# Shaping a nanobody around a phenylalanine of a Bacillus protein

A phenylalanine lies at the end of a strand in the group-specific protein from Bacillus, just before a short loop. The starting nanobody (VHH) gathers several side chains around this ring, while its CDR3 reaches toward nearby glutamates. All structures and binding effects described here are computational estimates that experiments would have to confirm.

The target sequence is: MNKLGIKLFLEKAKLGANIVICYLEQNESERVSGEIVELDEKSITVKCHLFGTVFSNVEVPFKNIWSHSLEG

The starting nanobody is: QVQLQESGGGLVQAGGSLRLSCATSTHLDDSYFVAWFRQAPGKEREFVAVLIFRGGITDYANSVKNRFTISRDNAKNTVYLQMNSLKPEDTAVYYCAAASLDDPRLKGLKDLNWGQGTQVTVSS

A model of the two together, with the target as the first chain:
């Protein structure tokens, strides 16, 4: 995402909201889905379900995001 | 890097029991969990049971609740899966996996430390 996309995203994103994010990691497409638990000007952290009662927090830099489920 | 080795698999009649073992190469502190997964031919790997060391929290897939029990022996660096009332649909390769919940690299199943698997075959 570029600087304008990040500004628009941060105006709409809320802690506790569910989101789907598609992003690049080491030139591979990755996907994470879950609750937004942290936001700043550089990254988003999503709490995602792994299995059973196990969750993990996935931090994704905005620069690596190429799609998300929040409407523009 | 934690290494895991499963043992205890085999052939058993329906209604029988087996105990699987997952030995770890080092002691795992309270930040860790150990989980069991299984994979039948032509199917995706599925969650079976997990033990979260902090607080001794357990959880199970609905298909195995009340039949399977996960437990730990700290003195032996080993986690067990006791499988009772076995059914033909329990036939699969069983894998143990572990990670620290404090590891920031834990993002998905690919980031777990996986064992090699042990075959369980339940005949009808």
């Amino acid at each position: 995402m570029n600087k304008l996309g990040i500004k628009l995203f941060l105006e709409k994103a809320k802690l506790g909201a569910n989101i789907v994010i598609c992003y690049l990691e080491q030139n591979e497409s990755e996907r994470v889905s879950g609750e937004i638990v942290e936001l700043d000007e550089k990254s988003i952290t999503v709490k995602c379900h792994l299995f059973g009662t196990v969750f993990s927090n996935v931090e994704v830099p905005f620069k690596n995001i190429w799609s998300h489920s929040l409407e523009g | 890097q934690v290494q895991l080795q499963e043992s205890g698999g085999g052939l058993v009649q329906a209604g029988g029991s087996l105990r699987l073992s997952c030995a770890t190469s080092t002691h795992l502190d309270d930040s860790y969990f150990v989980a069991w997964f299984r994979q039948a031919p032509g199917k995706e790997r599925e969650f079976v049971a997990v033990l979260i060391f902090r607080g001794g929290i357990t959880d199970y897939a609905n298909s195995v609740k009340n039949r399977f029990t996960i437990s730990r022996d700290n003195a032996k660096n080993t986690v067990y899966l006791q499988m009772n009332s076995l059914k033909p649909e329990d036939t699969a390769v069983y894998y143990c996996a572990a990670a620290s919940l404090d590891d920031p690299r834990l993002k998905g199943l690919k980031d777990l430390n996986w064992g090699q698997g042990t075959q369980v075959t339940v005949s009808s």

Numbering is sequential along each chain, with no antibody scheme. The phenylalanine is target F51, enclosed by binder F33 and A35 (CDR1), F37 and F47 (framework), V50 (CDR2) and L109 (CDR3). Each round mutates the template, meaning the best design so far, and is judged against it.

## The pocket and the adjoining CDR3

Round 1 combines F33Y with V50F and ranks far worse. Both original side chains rest against target F51 and V54, and the variant cannot be placed with confidence. An added hydroxyl or a bulkier ring may crowd the pocket, but the two effects cannot be separated.

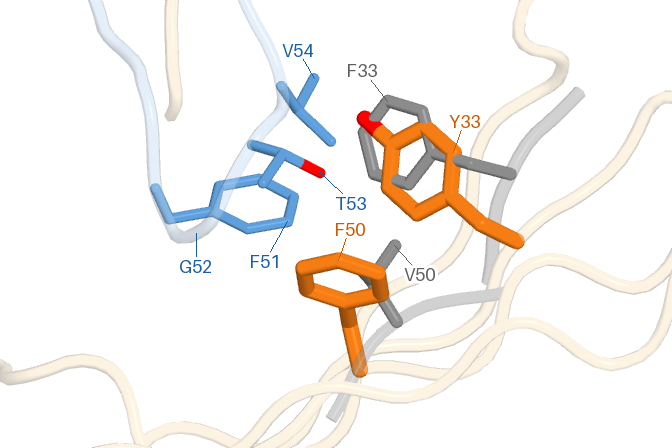
F33Y and V50F near target F51 and V54, with old side chains in gray, new ones in orange and target residues in blue. Throughout, dashed lines are the polar contacts of just the one model drawn; only those that persist from model to model count as bonds in the text.

In round 2, L112M is predicted to be harmless, with no clear gain. The leucine only grazes target F51, whereas the flexible methionine packs against it. The closer contact makes little difference, and leucine stays.

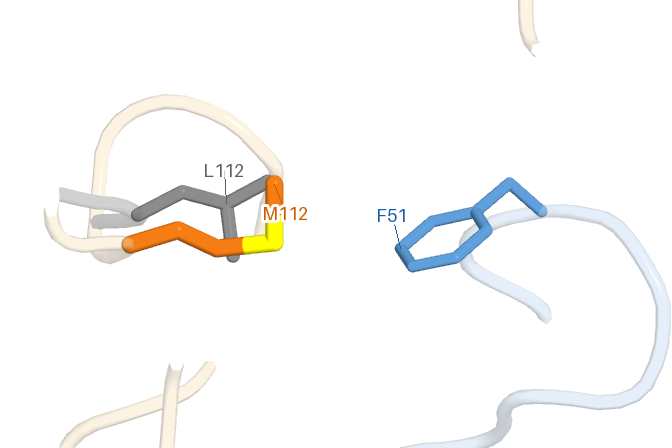
L112M beside target F51.

L106K with L112Y, in round 3, brings a large predicted loss and no reliable pose. Binder L106 had packed against target L50 and made a backbone hydrogen bond to target S56. Lysine may put charge on a nonpolar patch, or tyrosine may be too large beside target F51.

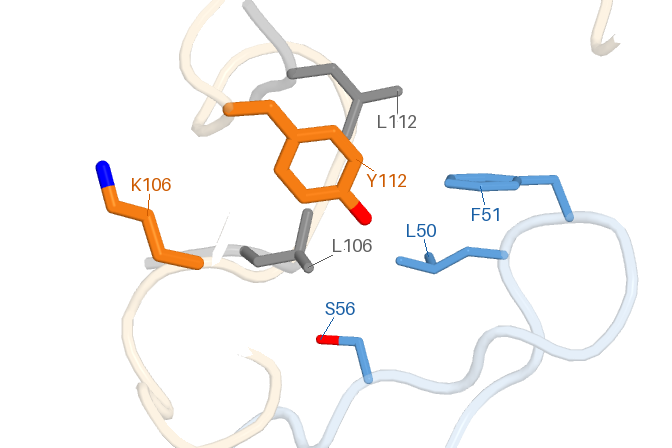
L106K and L112Y with target L50, F51 and S56.

## The acidic patch

Round 4 introduces K110R, which ranks about level with the template. Lysine and arginine each form a salt bridge with target E30, so either positive group seems adequate. The mutation is not kept.

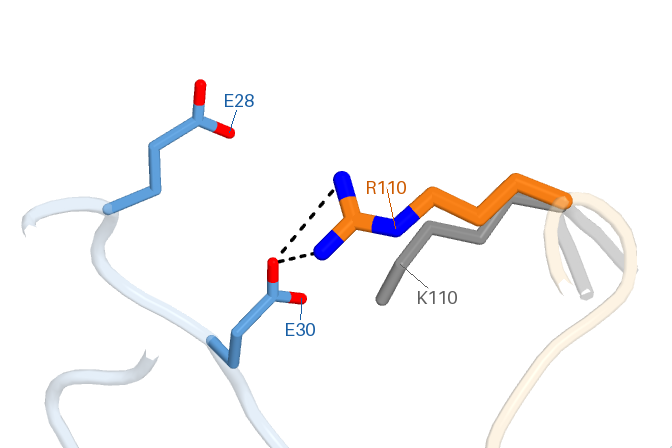
K110R with target E28 and E30.

K107H comes out ahead in the prediction in round 5 and becomes the template. The lysine had a salt bridge to target E25 and lay against target V58. Histidine hydrogen-bonds to E25, keeps V58 and also packs on target E30 and V32, so a compact polar ring appears to suit this partly acidic, partly nonpolar surface. Elsewhere, binder P104 gains a backbone hydrogen bond with target E59, binder R105 settles against E25, and binder D59 gains a hydrogen bond to target T53. Binder F33 and I52 let go of target V54.

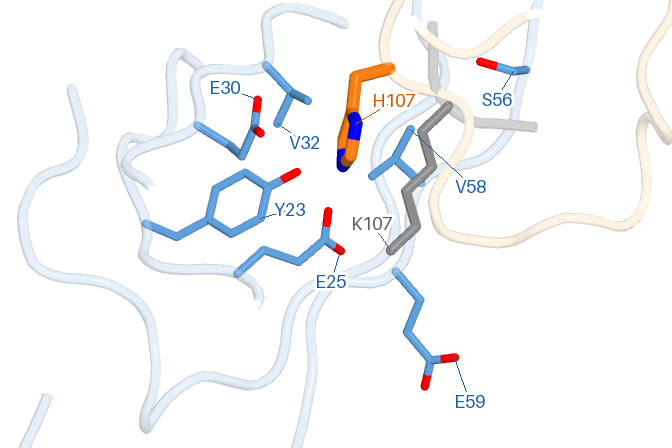
K107H among target E25, E30, V32 and V58.

## The target loop and the neighbouring strands

Round 6 pairs D59Y with G108M and ranks much worse, with no dependable placement. Binder D59 had hydrogen-bonded to target T53, and binder G108 had just brushed target L50. Both replacements are far bulkier, and either could obstruct the fit.

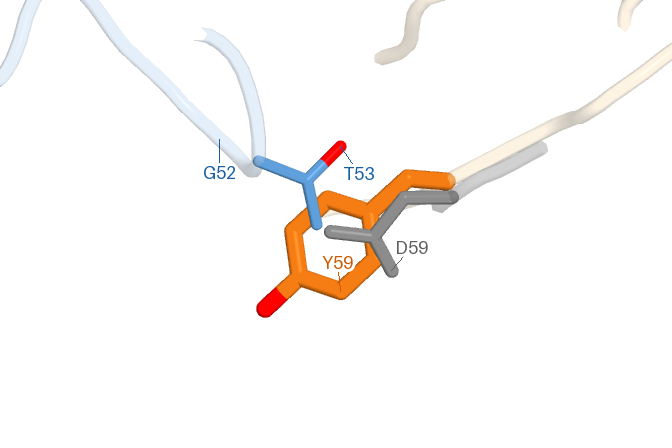
D59Y beside target G52 and T53.

In round 7, R105G with L106V is expected to reduce affinity sharply, and the binding mode becomes uncertain. Glycine removes a salt bridge and packing against target E25. Valine shortens the side chain that met target L50 and S56. Either change could loosen CDR3.

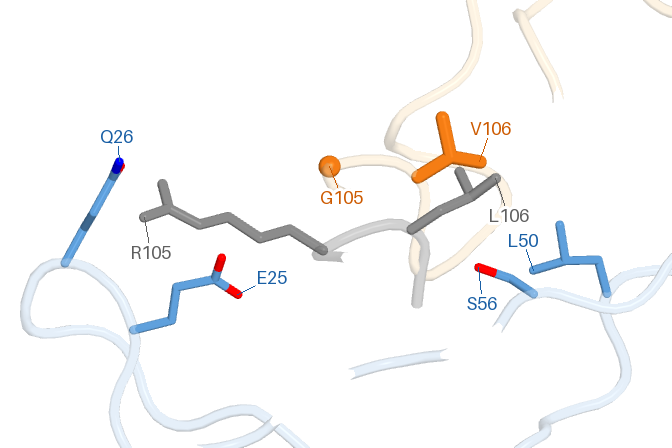
R105G and L106V with target E25, L50 and S56.

D59N, in round 8, comes out behind in the prediction. Asparagine packs on target G52 and T53 and bonds to the T53 backbone, in place of the aspartate's hydrogen bond to that threonine. Binder F33 and I52 return to target V54, but binder P104 and R105 lose target E59 and E25. The carboxylate may help set a position that also suits the distant CDR3.

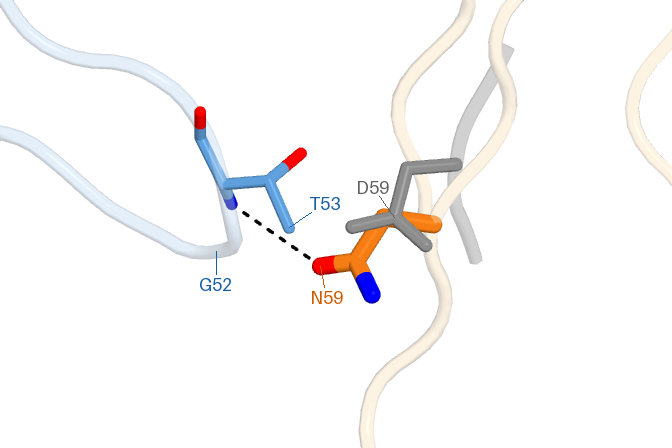
D59N beside target G52 and T53.

## Around the aromatic ring

Round 9 makes A35W, a large predicted loss that yields no trustworthy pose. The alanine's methyl group lies directly against target F51, so tryptophan probably takes the space that the target ring needs.

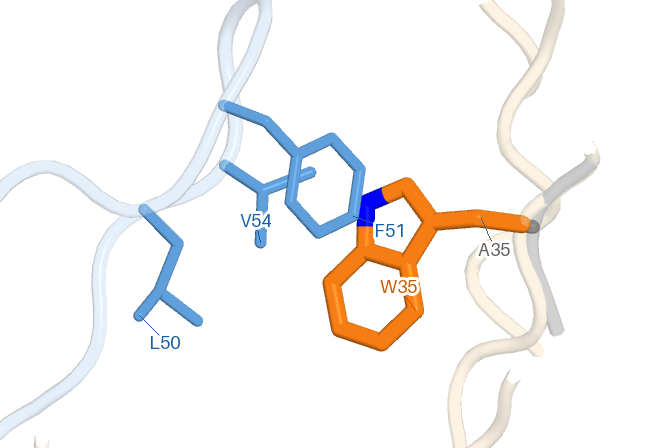
A35W, laid onto the earlier design's pose, near target L50, F51 and V54.

L109G with L112I also ranks far worse in round 10, and the complex cannot be modelled with confidence. Glycine strips away a side chain that packs on target F51, while isoleucine reshapes one that scarcely reaches it. An opened pocket wall is plausible, though neither mutation is tested alone.

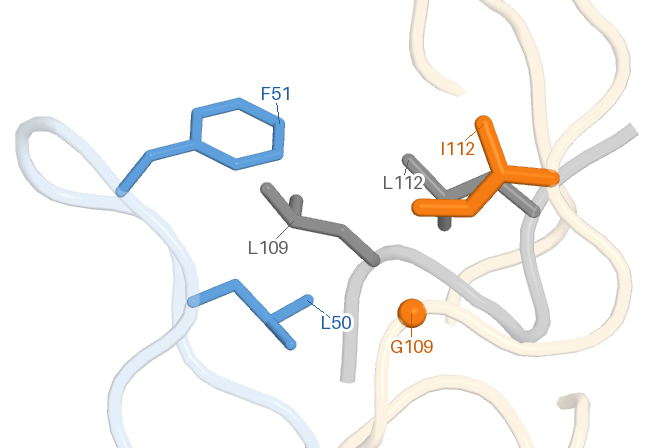
L109G and L112I with target L50 and F51.

## Contacts along CDR3 and CDR2

In round 11, G108S is predicted to be helpful and joins the template. Serine, like glycine, only skims target L50, and binder H107 loses its hydrogen bond to target E25. The contacts do not explain the gain, although serine might steady the loop.

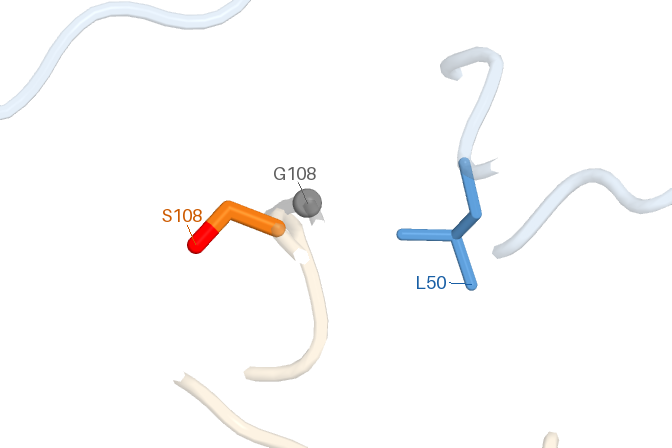
G108S beside target L50.

Round 12 tests R105S, which falls far behind in the prediction. Arginine lay against target E25, whereas serine makes no lasting contact. The bonds from binder D59 to target T53 and binder P104 to target E59 also go, as does binder L106's packing on target S56. Renewed contacts with target V54 do not compensate, suggesting that the long basic side chain helps seat CDR3.

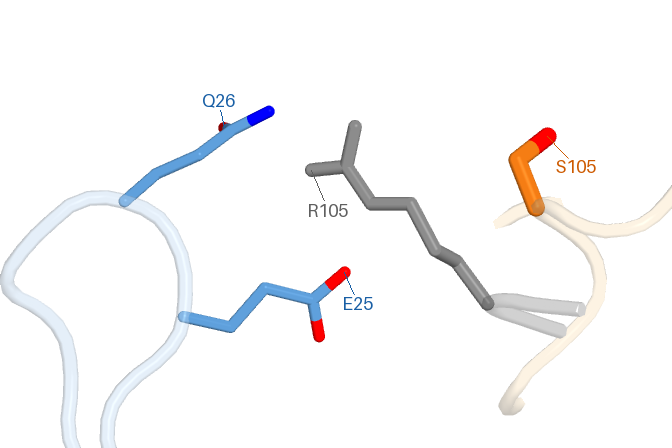
R105S with target E25 and Q26.

D59S with H107K, in round 13, is predicted to be very harmful. Serine touches target G52 and T53 but lacks the aspartate's hydrogen bonds. Lysine keeps target V58 but gives up the histidine's contacts with target E30 and V32. Binder P104 and R105 also lose their partners. Both positions have fared worse without their current residues, so both mutations may contribute.

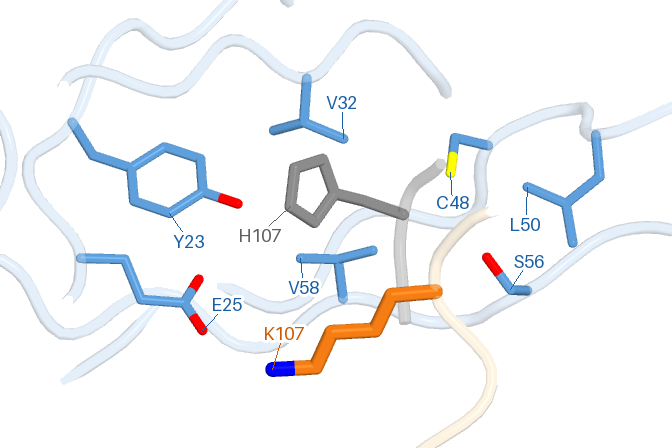
H107K among target E25, V32 and V58.

## The pocket wall and the charged edge

Round 14 joins A35L to V50W and ranks far worse, leaving no convincing pose. Both original residues are small and touch target F51, with the valine also meeting target V54. As in rounds 1 and 9, overfilling the pocket is a likely explanation.

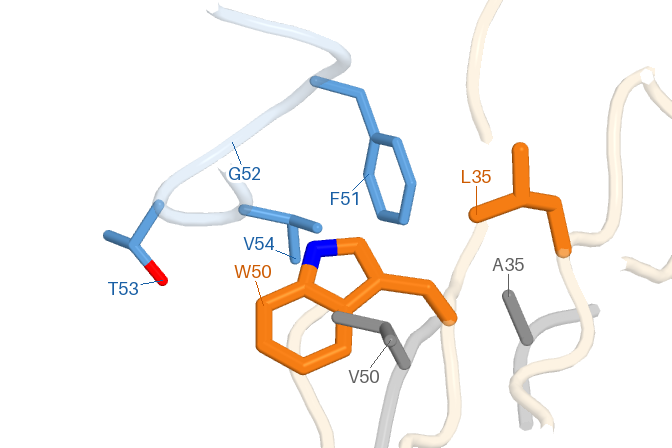
A35L and V50W near target F51 and V54.

In round 15, K110R with D111K is expected to enhance affinity, and both mutations enter the template. Arginine preserves the salt bridge to target E30. Binder D111 had no stable target contact, whereas lysine forms a salt bridge with target E25. Hydrogen bonds from binder H107 to E30 and from binder D59 to the target T53 backbone are lost. Since K110R alone was neutral on an earlier template, the charge reversal beside the glutamates is the likelier source of the gain, though it is not isolated.

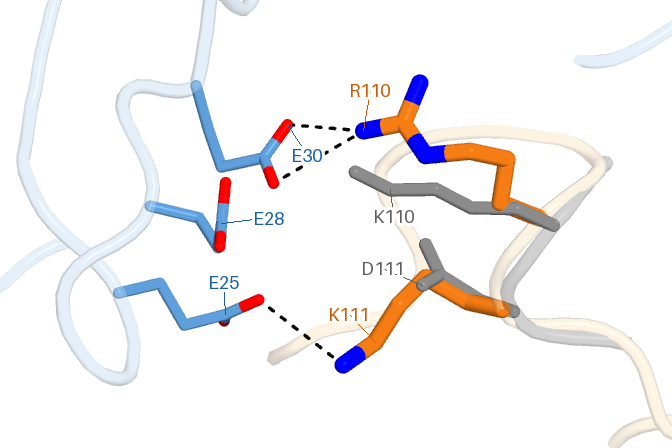
K110R and D111K with target E25, E28 and E30.

## The CDR3 backbone and its flanks

D103P brings a large predicted loss in round 16. The aspartate only grazes target N57, and proline has no persistent contact. Despite new polar contacts elsewhere, binder P104 loses its backbone bond to target E59 and binder L106 stops packing on target S56. Proline may constrain the loop in an unsuitable shape.

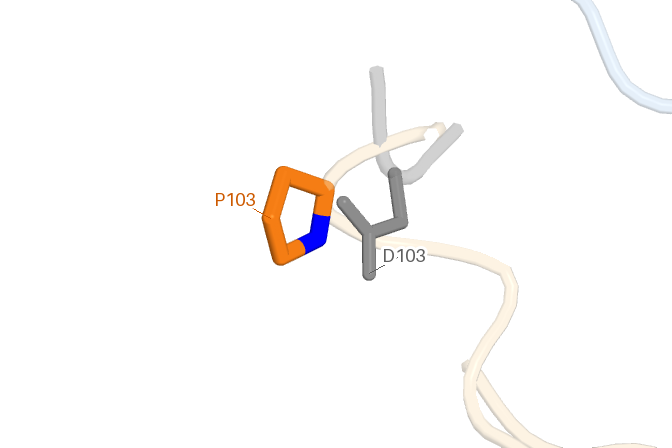
D103P, with no target residue close enough to be drawn.

Round 17, L101W with P104H, ranks much worse. Tryptophan packs on target V54, which leucine only brushed, and histidine retains the backbone bond to target E59. However, binder L106 no longer packs on target L50 or S56, and binder H107 trades packing on target E30 for hydrogen bonds. Added bulk or the loss of proline's rigidity may displace the loop.

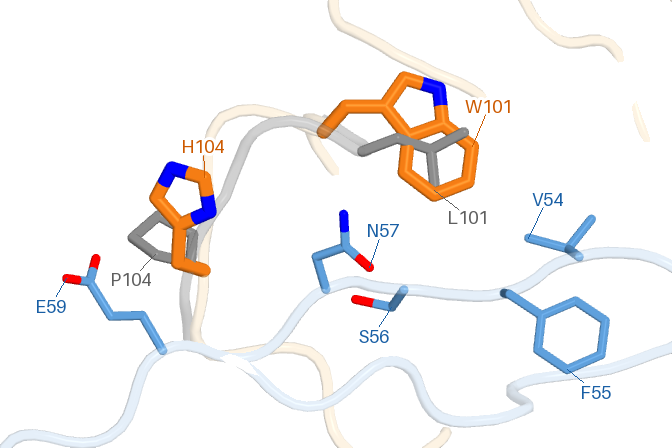
L101W and P104H with target V54, F55 and E59.

In round 18, L112R is expected to reduce affinity greatly. Arginine loses the leucine's light touch on target F51, and the pose shifts. Binder V50 leaves target V54, binder P104 loses target E59, and binder D59 moves its hydrogen bond to the target T53 backbone. Given that methionine was tolerated, charge seems poorly suited to this pocket rim.

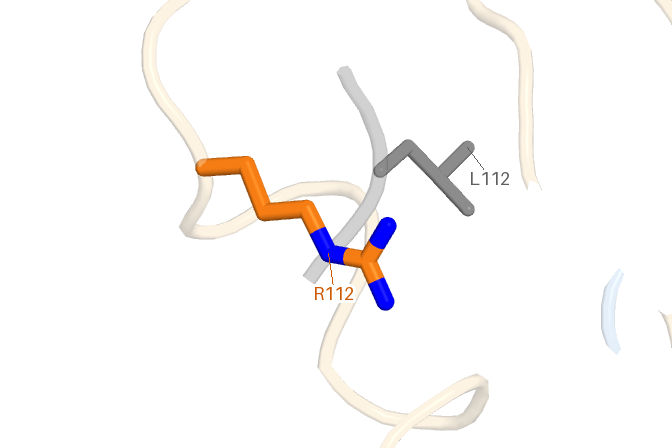
L112R, with the old binder laid onto the new pose and no target residue close enough to be drawn.

R105K with L109F comes out behind in the prediction in round 19. Lysine keeps the packing on target E25 and adds a salt bridge, but phenylalanine only skims target L50 and F51, where leucine had packed on F51. Binder R110 loses its salt bridge to target E30, and binder K111 switches from E25 to E30. Looser packing or rearranged charges could be responsible.

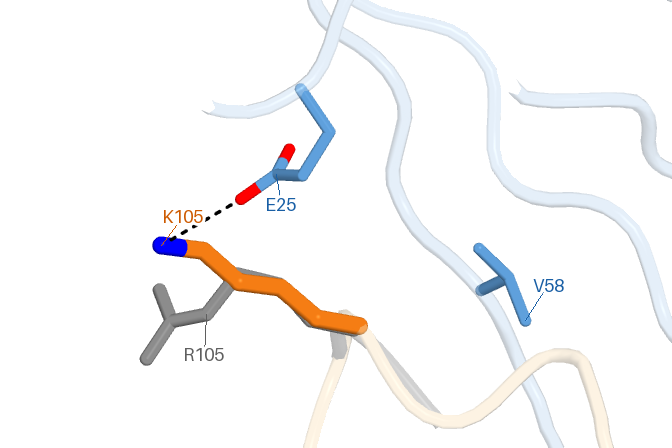
R105K with target E25 and V58.

## What the target asks of a binder

The best design is the template from round 15, carrying K107H, G108S, K110R and D111K. It ranks far better than the start, and its interface is predicted with confidence.

Its sequence is: QVQLQESGGGLVQAGGSLRLSCATSTHLDDSYFVAWFRQAPGKEREFVAVLIFRGGITDYANSVKNRFTISRDNAKNTVYLQMNSLKPEDTAVYYCAAASLDDPRLHSLRKLNWGQGTQVTVSS

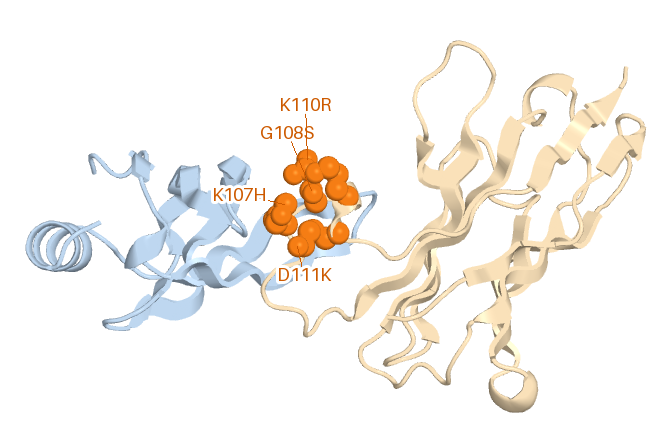
The final complex, with the target in pale blue, the binder in pale orange and side chains that differ from the start as orange spheres.

The predictions favor a snug nonpolar pocket for target F51, lined by binder F33, A35, F37, F47, V50 and L109. Position 35 should stay small, and position 112 suits leucine or methionine. Beside the pocket, they favor aspartate at binder position 59 for hydrogen bonding to target T53.

Along CDR3, they favor a loop that lets binder P104 and L106 make backbone bonds to target E59 and S56, with the leucine against target L50. Serine is preferred to glycine at binder position 108, for unclear reasons. Target E25 and E30 are best met by long basic side chains at binder positions 105, 110 and 111, with histidine at 107 spanning the glutamates and target V58.

The predictions argue against bulk inside the pocket, arginine at binder position 112, proline at 103 and a short side chain at 105. They also caution against gaining a local contact at the cost of the way CDR3 sits along the target's strands.